Student: The target is the lactose/cellobiose-specific IIB subunit of the PTS system from Anaerococcus.

Target sequence: MKVIVACANGAGTSLMMMNKIKQAFKELDYKGKLDISHCSLSEGKSTGRNADVIFCAINFTKDFDALKSKGVEIIGMKNILSKDEAIEKIKEHNLLEK

Starting nanobody, numbered sequentially along its chain: QVQLQESGGGLVQPGGSLRLSCAASGFTVSDYYMSWVRQAPGEGREWVSYIDVDDGGAYYARSVKGRFTIARDNVKNTLYLLMDSLKSDDTAVYYCARIDSEEGLDEPKIHWGQGTQVTVSS

The two are predicted to dock like this:
């Protein structure tokens, strides 16, 4: 499963968010291959058509509407640094089955 | 009131070392994600390093890994960036940042320091 984590700010939050999502998949004992990367919003929009899933903050989910219409799953988080919320989103979207 | 004040920058020769300090007031540094970010002349801000609030783990940009060390001193309430083997490409204004972990529709709020200049020149 190919996952992209996208943030707008430059303080390293996409890496922080990616690390929390990796921890969440590990805690849920994901058995598949996880190919996860982080980038800017603009990189996510340009490269995201090859991804299965894009994580971002809720207000930026609309930036990926074109990719959503092409079958990319877009997941918005309220606290992008919360492992517990990442766990909830992984379960809610059935990502362990991918 | 949240305040971050960087210091320790200066002029240094290639291969030299510096220690940057970020004195914090209005909050405890160990309670937050803390980051170093740099901006070279005419360029955007580039993330350098962060320290994780939960486990204290340190993370580095590929360009500085093995040369820079992020650390904090909870007694002095201060974040550090120890820079070794400095290169001309490391010339930049270095900013300290506090990243808030909160619920919201947008990305976390970031509190920036005012920056300290590092110049690496032969």
């Amino acid at each position: 499963m190919k996952v992209i984590v996208a943030c707008a700010n430059g303080a390293g939050t996409s890496l922080m968010m990616m690390n929390k999502i990796k921890q969440a998949f590990k805690e849920l004992d994901y058995k598949g291959k996880l190919d996860i990367s982080h980038c800017s919003l603009s990189e996510g929009k340009s490269t995201g058509r090859n991804a299965d899933v894009i994580f971002c903050a809720i207000n930026f989910t609309k930036d990926f509407d074109a990719l959503k219409s092409k079958g990319v799953e877009i997941i918005g988080m309220k606290n992008i640094l919360s492992k517990d919320e990442a766990i909830e989103k992984i379960k809610e979207h059935n990502l362990l089955e991918k | 009131q949240v305040q971050l004040q960087e210091s320790g920058g200066g002029l240094v020769q290639p291969g030299g070392s510096l220690r940057l300090s970020c004195a914090a007031s209005g909050f405890t540094v160990s309670d937050y994600y803390m980051s170093w970010v740099r901006q070279a002349p005419g360029e955007g801000r580039e993330w350098v390093s962060y320290i994780d609030v939960d486990d204290g783990g340190a993370y580095y940009a590929r360009s500085v890994k093995g040369r820079f060390t992020i650390a904090r001193d909870n007694v002095k309430n201060t974040l550090y960036l120890l820079m070794d083997s400095l290169k001309s490409d490391d010339t930049a204004v270095y900013y300290c940042a506090r990243i808030d972990s909160e619920e919201g529709l947008d990305e976390p709020k970031i509190h920036w320091g005012q920056g300290t200049q590092v110049t690496v020149s032969s």

The structures and effects on binding are all computed, so they are plausible estimates rather than measurements.

The first step is I110H, in the nanobody's CDR3. What happens?

Tutor: The predicted stability of the complex stays about the same. Ile110 only grazes the target's Asn9, and histidine finds no lasting partner, so there seems to be little to lose. Elsewhere, binder Asp55 gains a hydrogen bond to target Gln23, while binder Trp47 loses its contact with target Ala11. The starting design remains the running best.

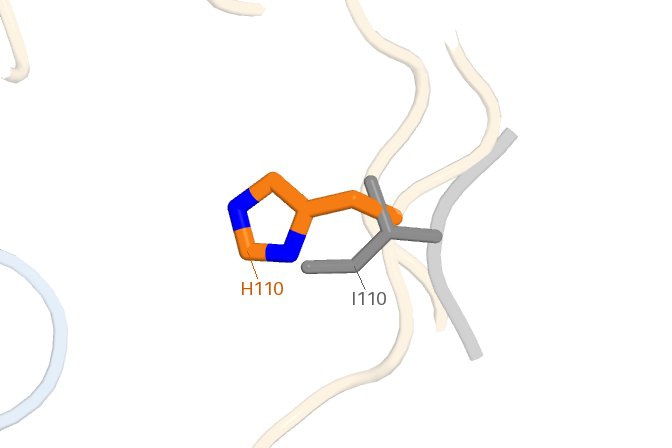
I110H, with no target residue near enough to draw; close-ups show the old side chain in gray, the new one in orange and target residues in blue. Dashes in these pictures mark polar contacts in a single prediction; the text counts only contacts that most of the models share.

Student: What about S35Y, in CDR1?

Tutor: This mutation is predicted to destabilize the complex, so Ser35 stays. The serine lies just within reach of the target's Met16. A bulky ring may not fit there, but the tyrosine variant cannot be placed reliably, which leaves that explanation a guess.

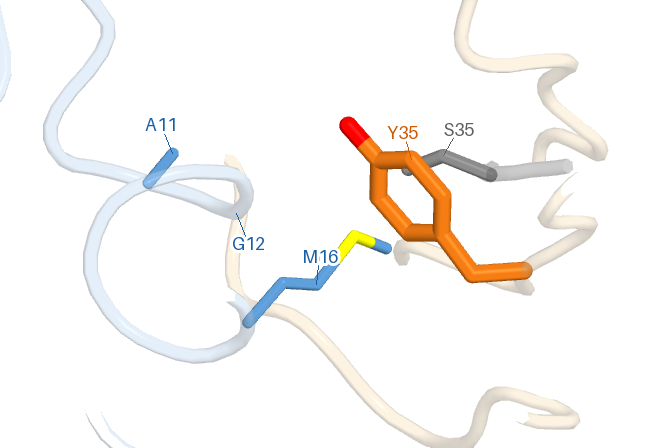
S35Y with target residues Ala11, Gly12 and Met16.

Student: How does Y59Q in CDR2 fare?

Tutor: It is predicted to be roughly neutral and is not carried forward. Tyr59 rests against the target's Asn19, whereas glutamine only brushes that residue and nearby Leu15. The ring's contact apparently adds little.

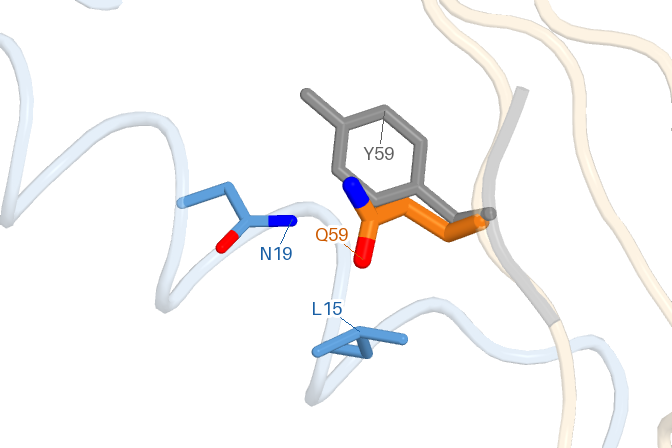
Y59Q beside the target's Leu15 and Asn19.

Student: And S101I, in CDR3?

Tutor: Isoleucine is predicted to destabilize the complex, and the running best keeps serine. Ser101 hydrogen-bonds to the target's Asn79 and lies against its Leu81. Replacing the hydroxyl with branched hydrocarbon removes the side chain's ability to hydrogen-bond and may crowd the loop, though the variant's structure is too uncertain to show the cause.

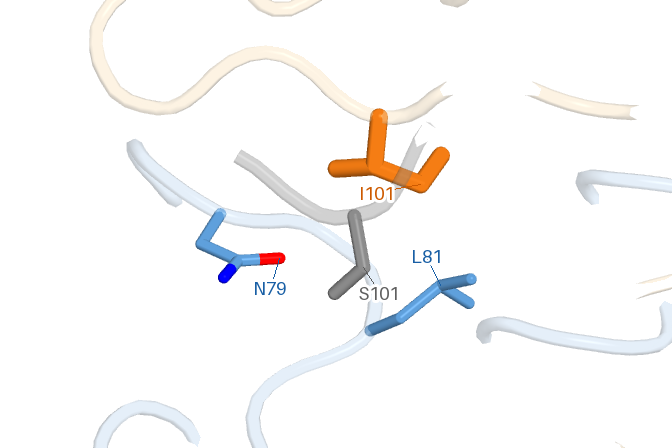
S101I with the target's Asn79 and Leu81.

Student: What does Y50G do in CDR2?

Tutor: It is predicted to destabilize the complex, so Tyr50 is retained. The tyrosine covers the target's Leu15 and Met16 and hydrogen-bonds to its Asn19, while glycine keeps only a faint contact with Met16. A ring tipped with a hydroxyl probably suits this helix because it serves both the nonpolar patch and its polar neighbor.

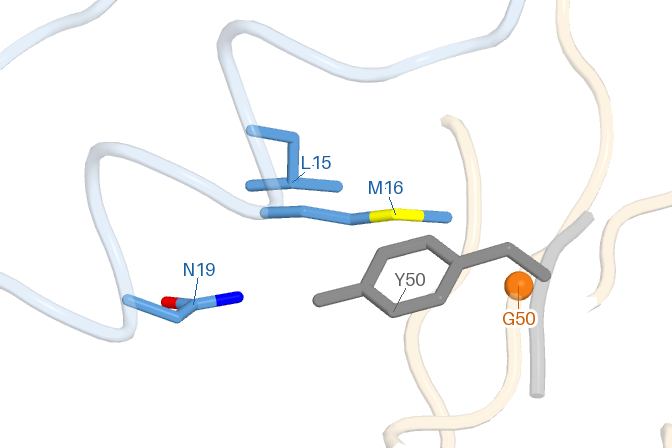
Y50G against target residues Leu15, Met16 and Asn19.

Student: The next step is L105G, in CDR3. What comes of it?

Tutor: Glycine here is predicted to stabilize the complex, and this becomes the running best. Leu105 leans on the target's Ile58 and Asn59, with a main-chain hydrogen bond to Asn59. Gly105 instead bonds through its backbone to the backbones of target Ile58, Asn59 and Lys78. Losing the side chain probably lets the loop bend or approach in a way leucine prevents.

The neighbors adjust too. Binder Glu103 settles against target Asn79, binder Ser101 lets go of target Asn79 and Leu81, and binder Gly104 loses its backbone bond to target Lys78.

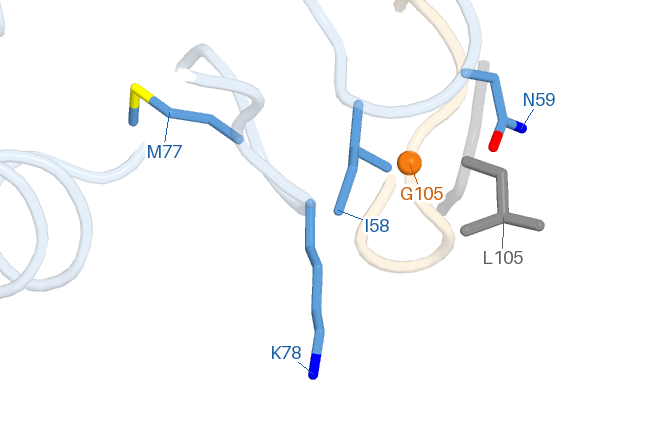
L105G among the target's Ile58, Asn59, Met77 and Lys78.

Student: With Gly105 in place, what about P108H in the same loop?

Tutor: That is predicted to destabilize the complex severely, and it is dropped. Pro108 nestles against the target's Thr13, Ile80 and Leu81, of which histidine keeps only Ile80. Binder Ser101 regains target Leu81, but binder Glu103 leaves target Asn79, and hydrogen bonds disappear from binder Gly105 to target Ile58 and from binder Glu107 to target Asn9. Proline's compact, rigid ring may both fit this largely nonpolar spot and brace the loop.

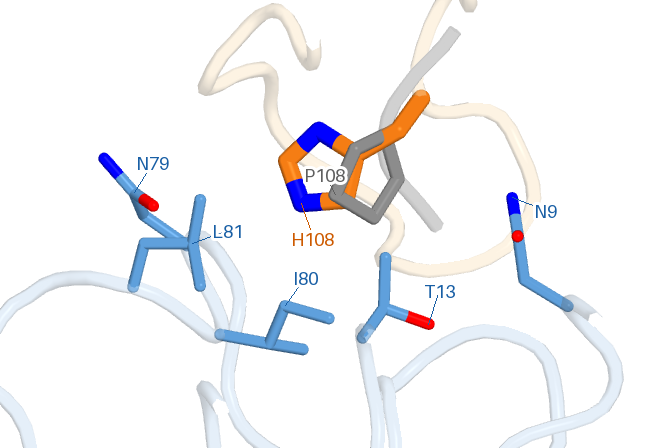
P108H with target residues including Thr13, Ile80 and Leu81.

Student: What happens with G105V?

Tutor: Valine is predicted to destabilize the complex greatly, so Gly105 stays. The backbone bonds to target Ile58, Asn59 and Lys78 vanish, leaving a glancing contact with Lys78. Binder Glu107 also comes away from target Cys7 and Phe60, and new contacts elsewhere, such as binder Asp106 against target Asn59, do not appear to compensate. Since glycine outdoes both leucine and valine, this position seems to need backbone access more than hydrophobic bulk.

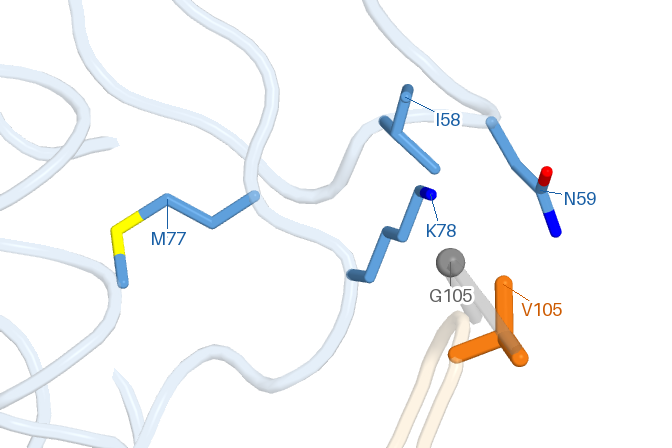
G105V near the target's Ile58, Asn59, Met77 and Lys78.

Student: And E103D, also in CDR3?

Tutor: Little change in stability is predicted, and Glu103 remains. Glutamate lies against the target's Asn79, while the shorter aspartate keeps the charge but only skims that residue and Lys78. The extra reach seems to count for little.

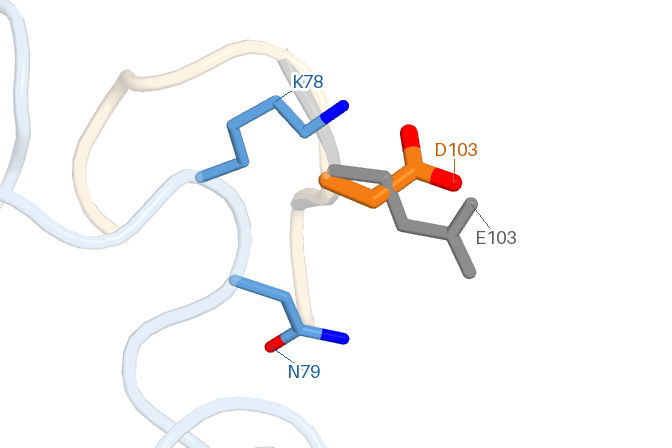
E103D beside target residues Lys78 and Asn79.

Student: Back in CDR2, how does D52Q turn out?

Tutor: The complex is predicted to be about as stable as before, so the running best is unchanged. Asp52 forms a salt bridge with the target's Lys20, whereas neutral glutamine hardly reaches Lys20 or Gln23. Binder Glu107 also loses its hydrogen bonding to target Asn9. The contacts don't explain why this costs so little, although binder Asp54 may be enough to pair with the lysine.

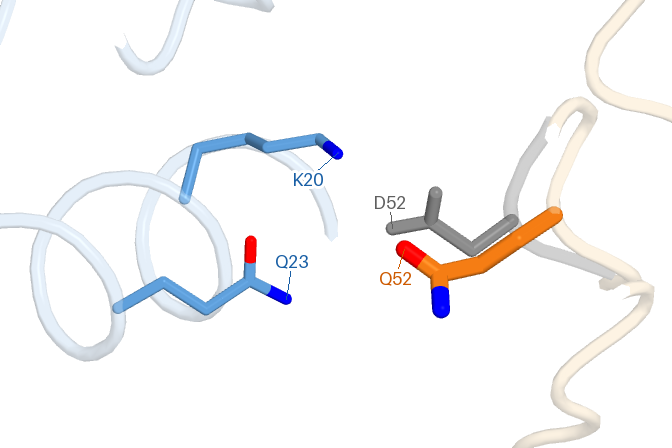
D52Q with the target's Lys20 and Gln23.

Student: What about its neighbor, with V53P?

Tutor: This step is predicted to stabilize the complex, and Pro53 joins Gly105 in the running best. Neither valine nor proline makes lasting contact with the target. Over in CDR3, the backbone of binder Pro108 gains a hydrogen bond to target Asn9 as binder Glu107 loses one, an exchange that doesn't clearly explain the gain. Proline might stiffen CDR2 in a useful shape, but that is conjecture.

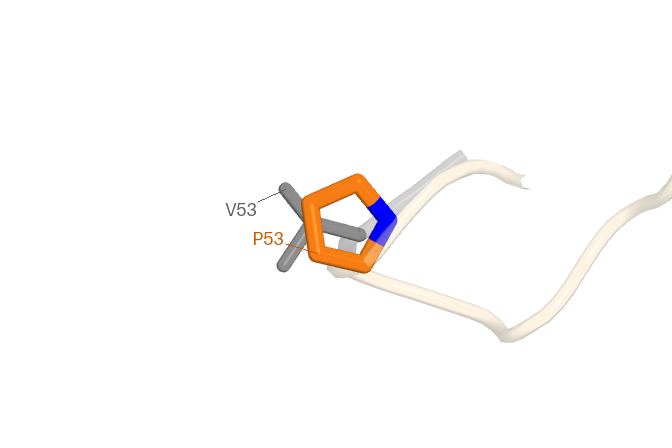
V53P, with no target residue close enough to be shown.

Student: How does P108Y in CDR3 compare with that design?

Tutor: Tyrosine is predicted to destabilize the complex, so Pro108 is kept. The new ring touches the target's Cys7, Ala8, Gly10 and Thr13, and the residue hydrogen-bonds to the backbones of Ala8 and Gly10. However, it gives up proline's hold on target Ile80 and Leu81 and its backbone bond to Asn9. Binder Glu107 and Ile110 lose contacts with that asparagine too. As with histidine, the likely lesson is that proline's fit and constraint are hard to replace, even with fresh contacts.

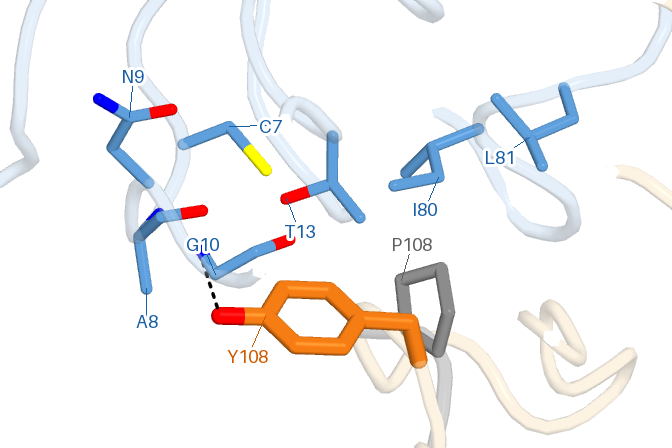
P108Y among target residues Cys7, Ala8, Asn9, Gly10, Thr13, Ile80 and Leu81.

Student: What does G104N do in that loop?

Tutor: It is predicted to leave stability essentially unchanged and is not adopted. Gly104 sits at the fringe of the target's Asn59 and Lys78. Asparagine makes a main-chain hydrogen bond with Lys78, to no evident benefit. Unlike position 105, this one seems to accept a side chain at little cost.

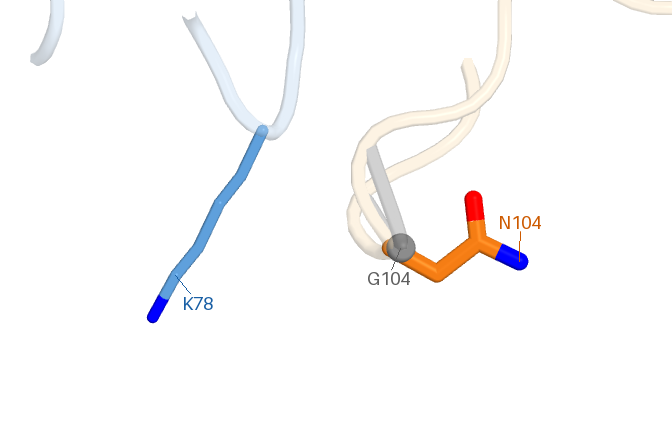
G104N next to the target's Lys78.

Student: And Y33I, in CDR1?

Tutor: The mutation is predicted to destabilize the complex and is set aside. Tyr33 lies against the target's Met16 and Leu81 and hydrogen-bonds to its Lys20, but isoleucine retains only Met16. Hydrogen bonds appear from binder Asp55 to target Gln23 and from the backbone of binder Gly104 to target Asn59, apparently without making up the loss. The shorter, branched side chain probably cannot span the patch as a ring does.

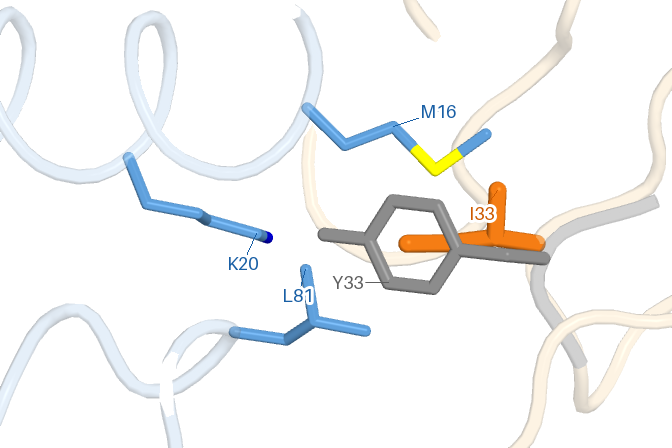
Y33I with target residues Met16, Lys20 and Leu81.

Student: What about Y33F at the same position?

Tutor: Phenylalanine is predicted to stabilize the complex, and it enters the running best. It keeps the contacts with target Met16 and Leu81 and rests against Lys20 instead of hydrogen-bonding to it. The backbone of binder Gly104 again bonds to target Asn59, but that also happens with isoleucine, so it is unlikely to explain the gain alone. Together, the variants suggest that the aromatic ring matters and the hydroxyl is dispensable.

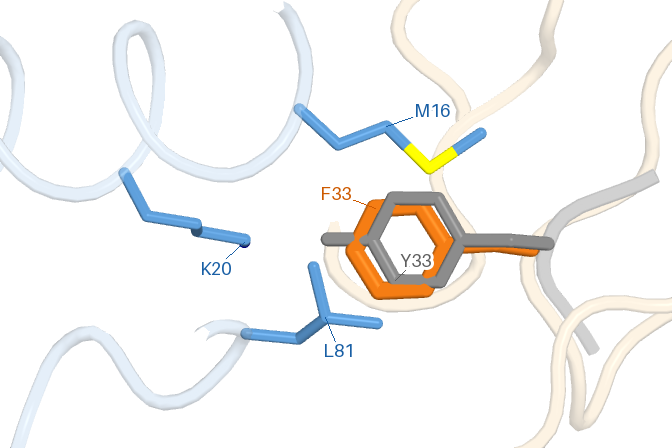
Y33F against the target's Met16, Lys20 and Leu81.

Student: How does G104A in CDR3 fare?

Tutor: The predicted effect is negligible, so Gly104 stays. Glycine and alanine make the same backbone hydrogen bond to the target's Asn59. As with asparagine, the side chain seems to matter little.

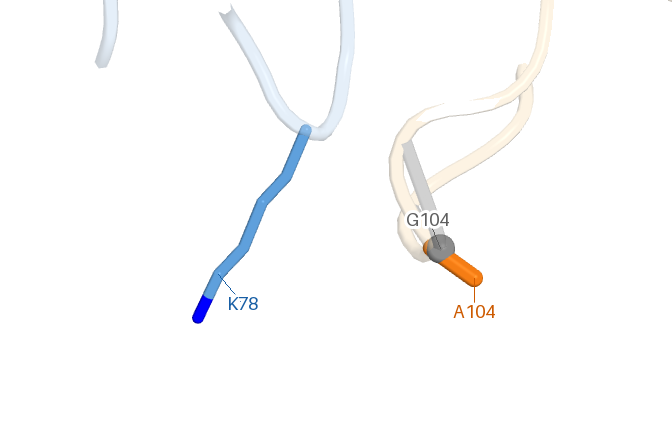
G104A beside target residue Lys78.

Student: Which design is best overall?

Tutor: The one carrying Y33F, V53P and L105G. Its complex is predicted to be far more stable than the starting one, and its interface is modelled with confidence.

Its sequence: QVQLQESGGGLVQPGGSLRLSCAASGFTVSDYFMSWVRQAPGEGREWVSYIDPDDGGAYYARSVKGRFTIARDNVKNTLYLLMDSLKSDDTAVYYCARIDSEEGGDEPKIHWGQGTQVTVSS

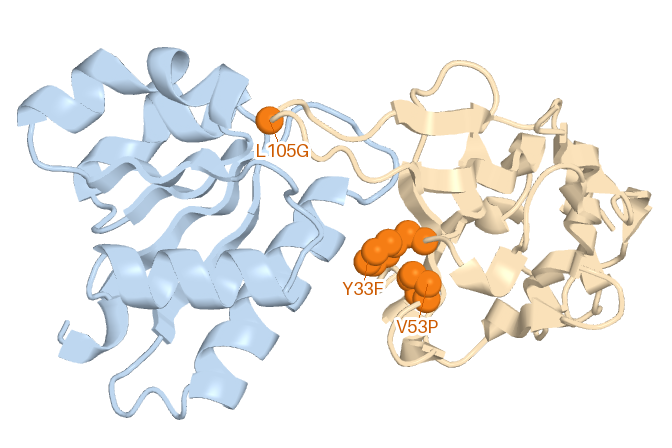
The whole final complex, with the target in pale blue, the binder in pale orange and the side chains that differ from the start as orange spheres.

Student: So what does this target want from a binder?

Tutor: Along the target helix bearing Leu15, Met16, Asn19 and Lys20, the predictions favor aromatic binder residues, especially Phe33 and Tyr50. Binder Asp52 and Asp54 pair with that lysine, though the charge at 52 appears expendable. The nanobody's framework residues Val37, Trp47 and Trp112 gather around target Ala11, but no step tests them.

In CDR3, the predictions favor glycine at 105, whose backbone meets target Ile58, Asn59 and Lys78, and proline at 108, against target Ile80 and Leu81. Between them, the untested Glu107 reaches target Cys7, Ala8 and Phe60. Proline is also favored at binder position 53, without direct contact, while positions 59, 103, 104 and 110 tolerate the mutations tried.

The predictions argue against removing the rings at 33 and 50, putting bulky residues in place of the serines at 35 and 101, adding a hydrophobic side chain at 105, or exchanging Pro108 for an aromatic residue.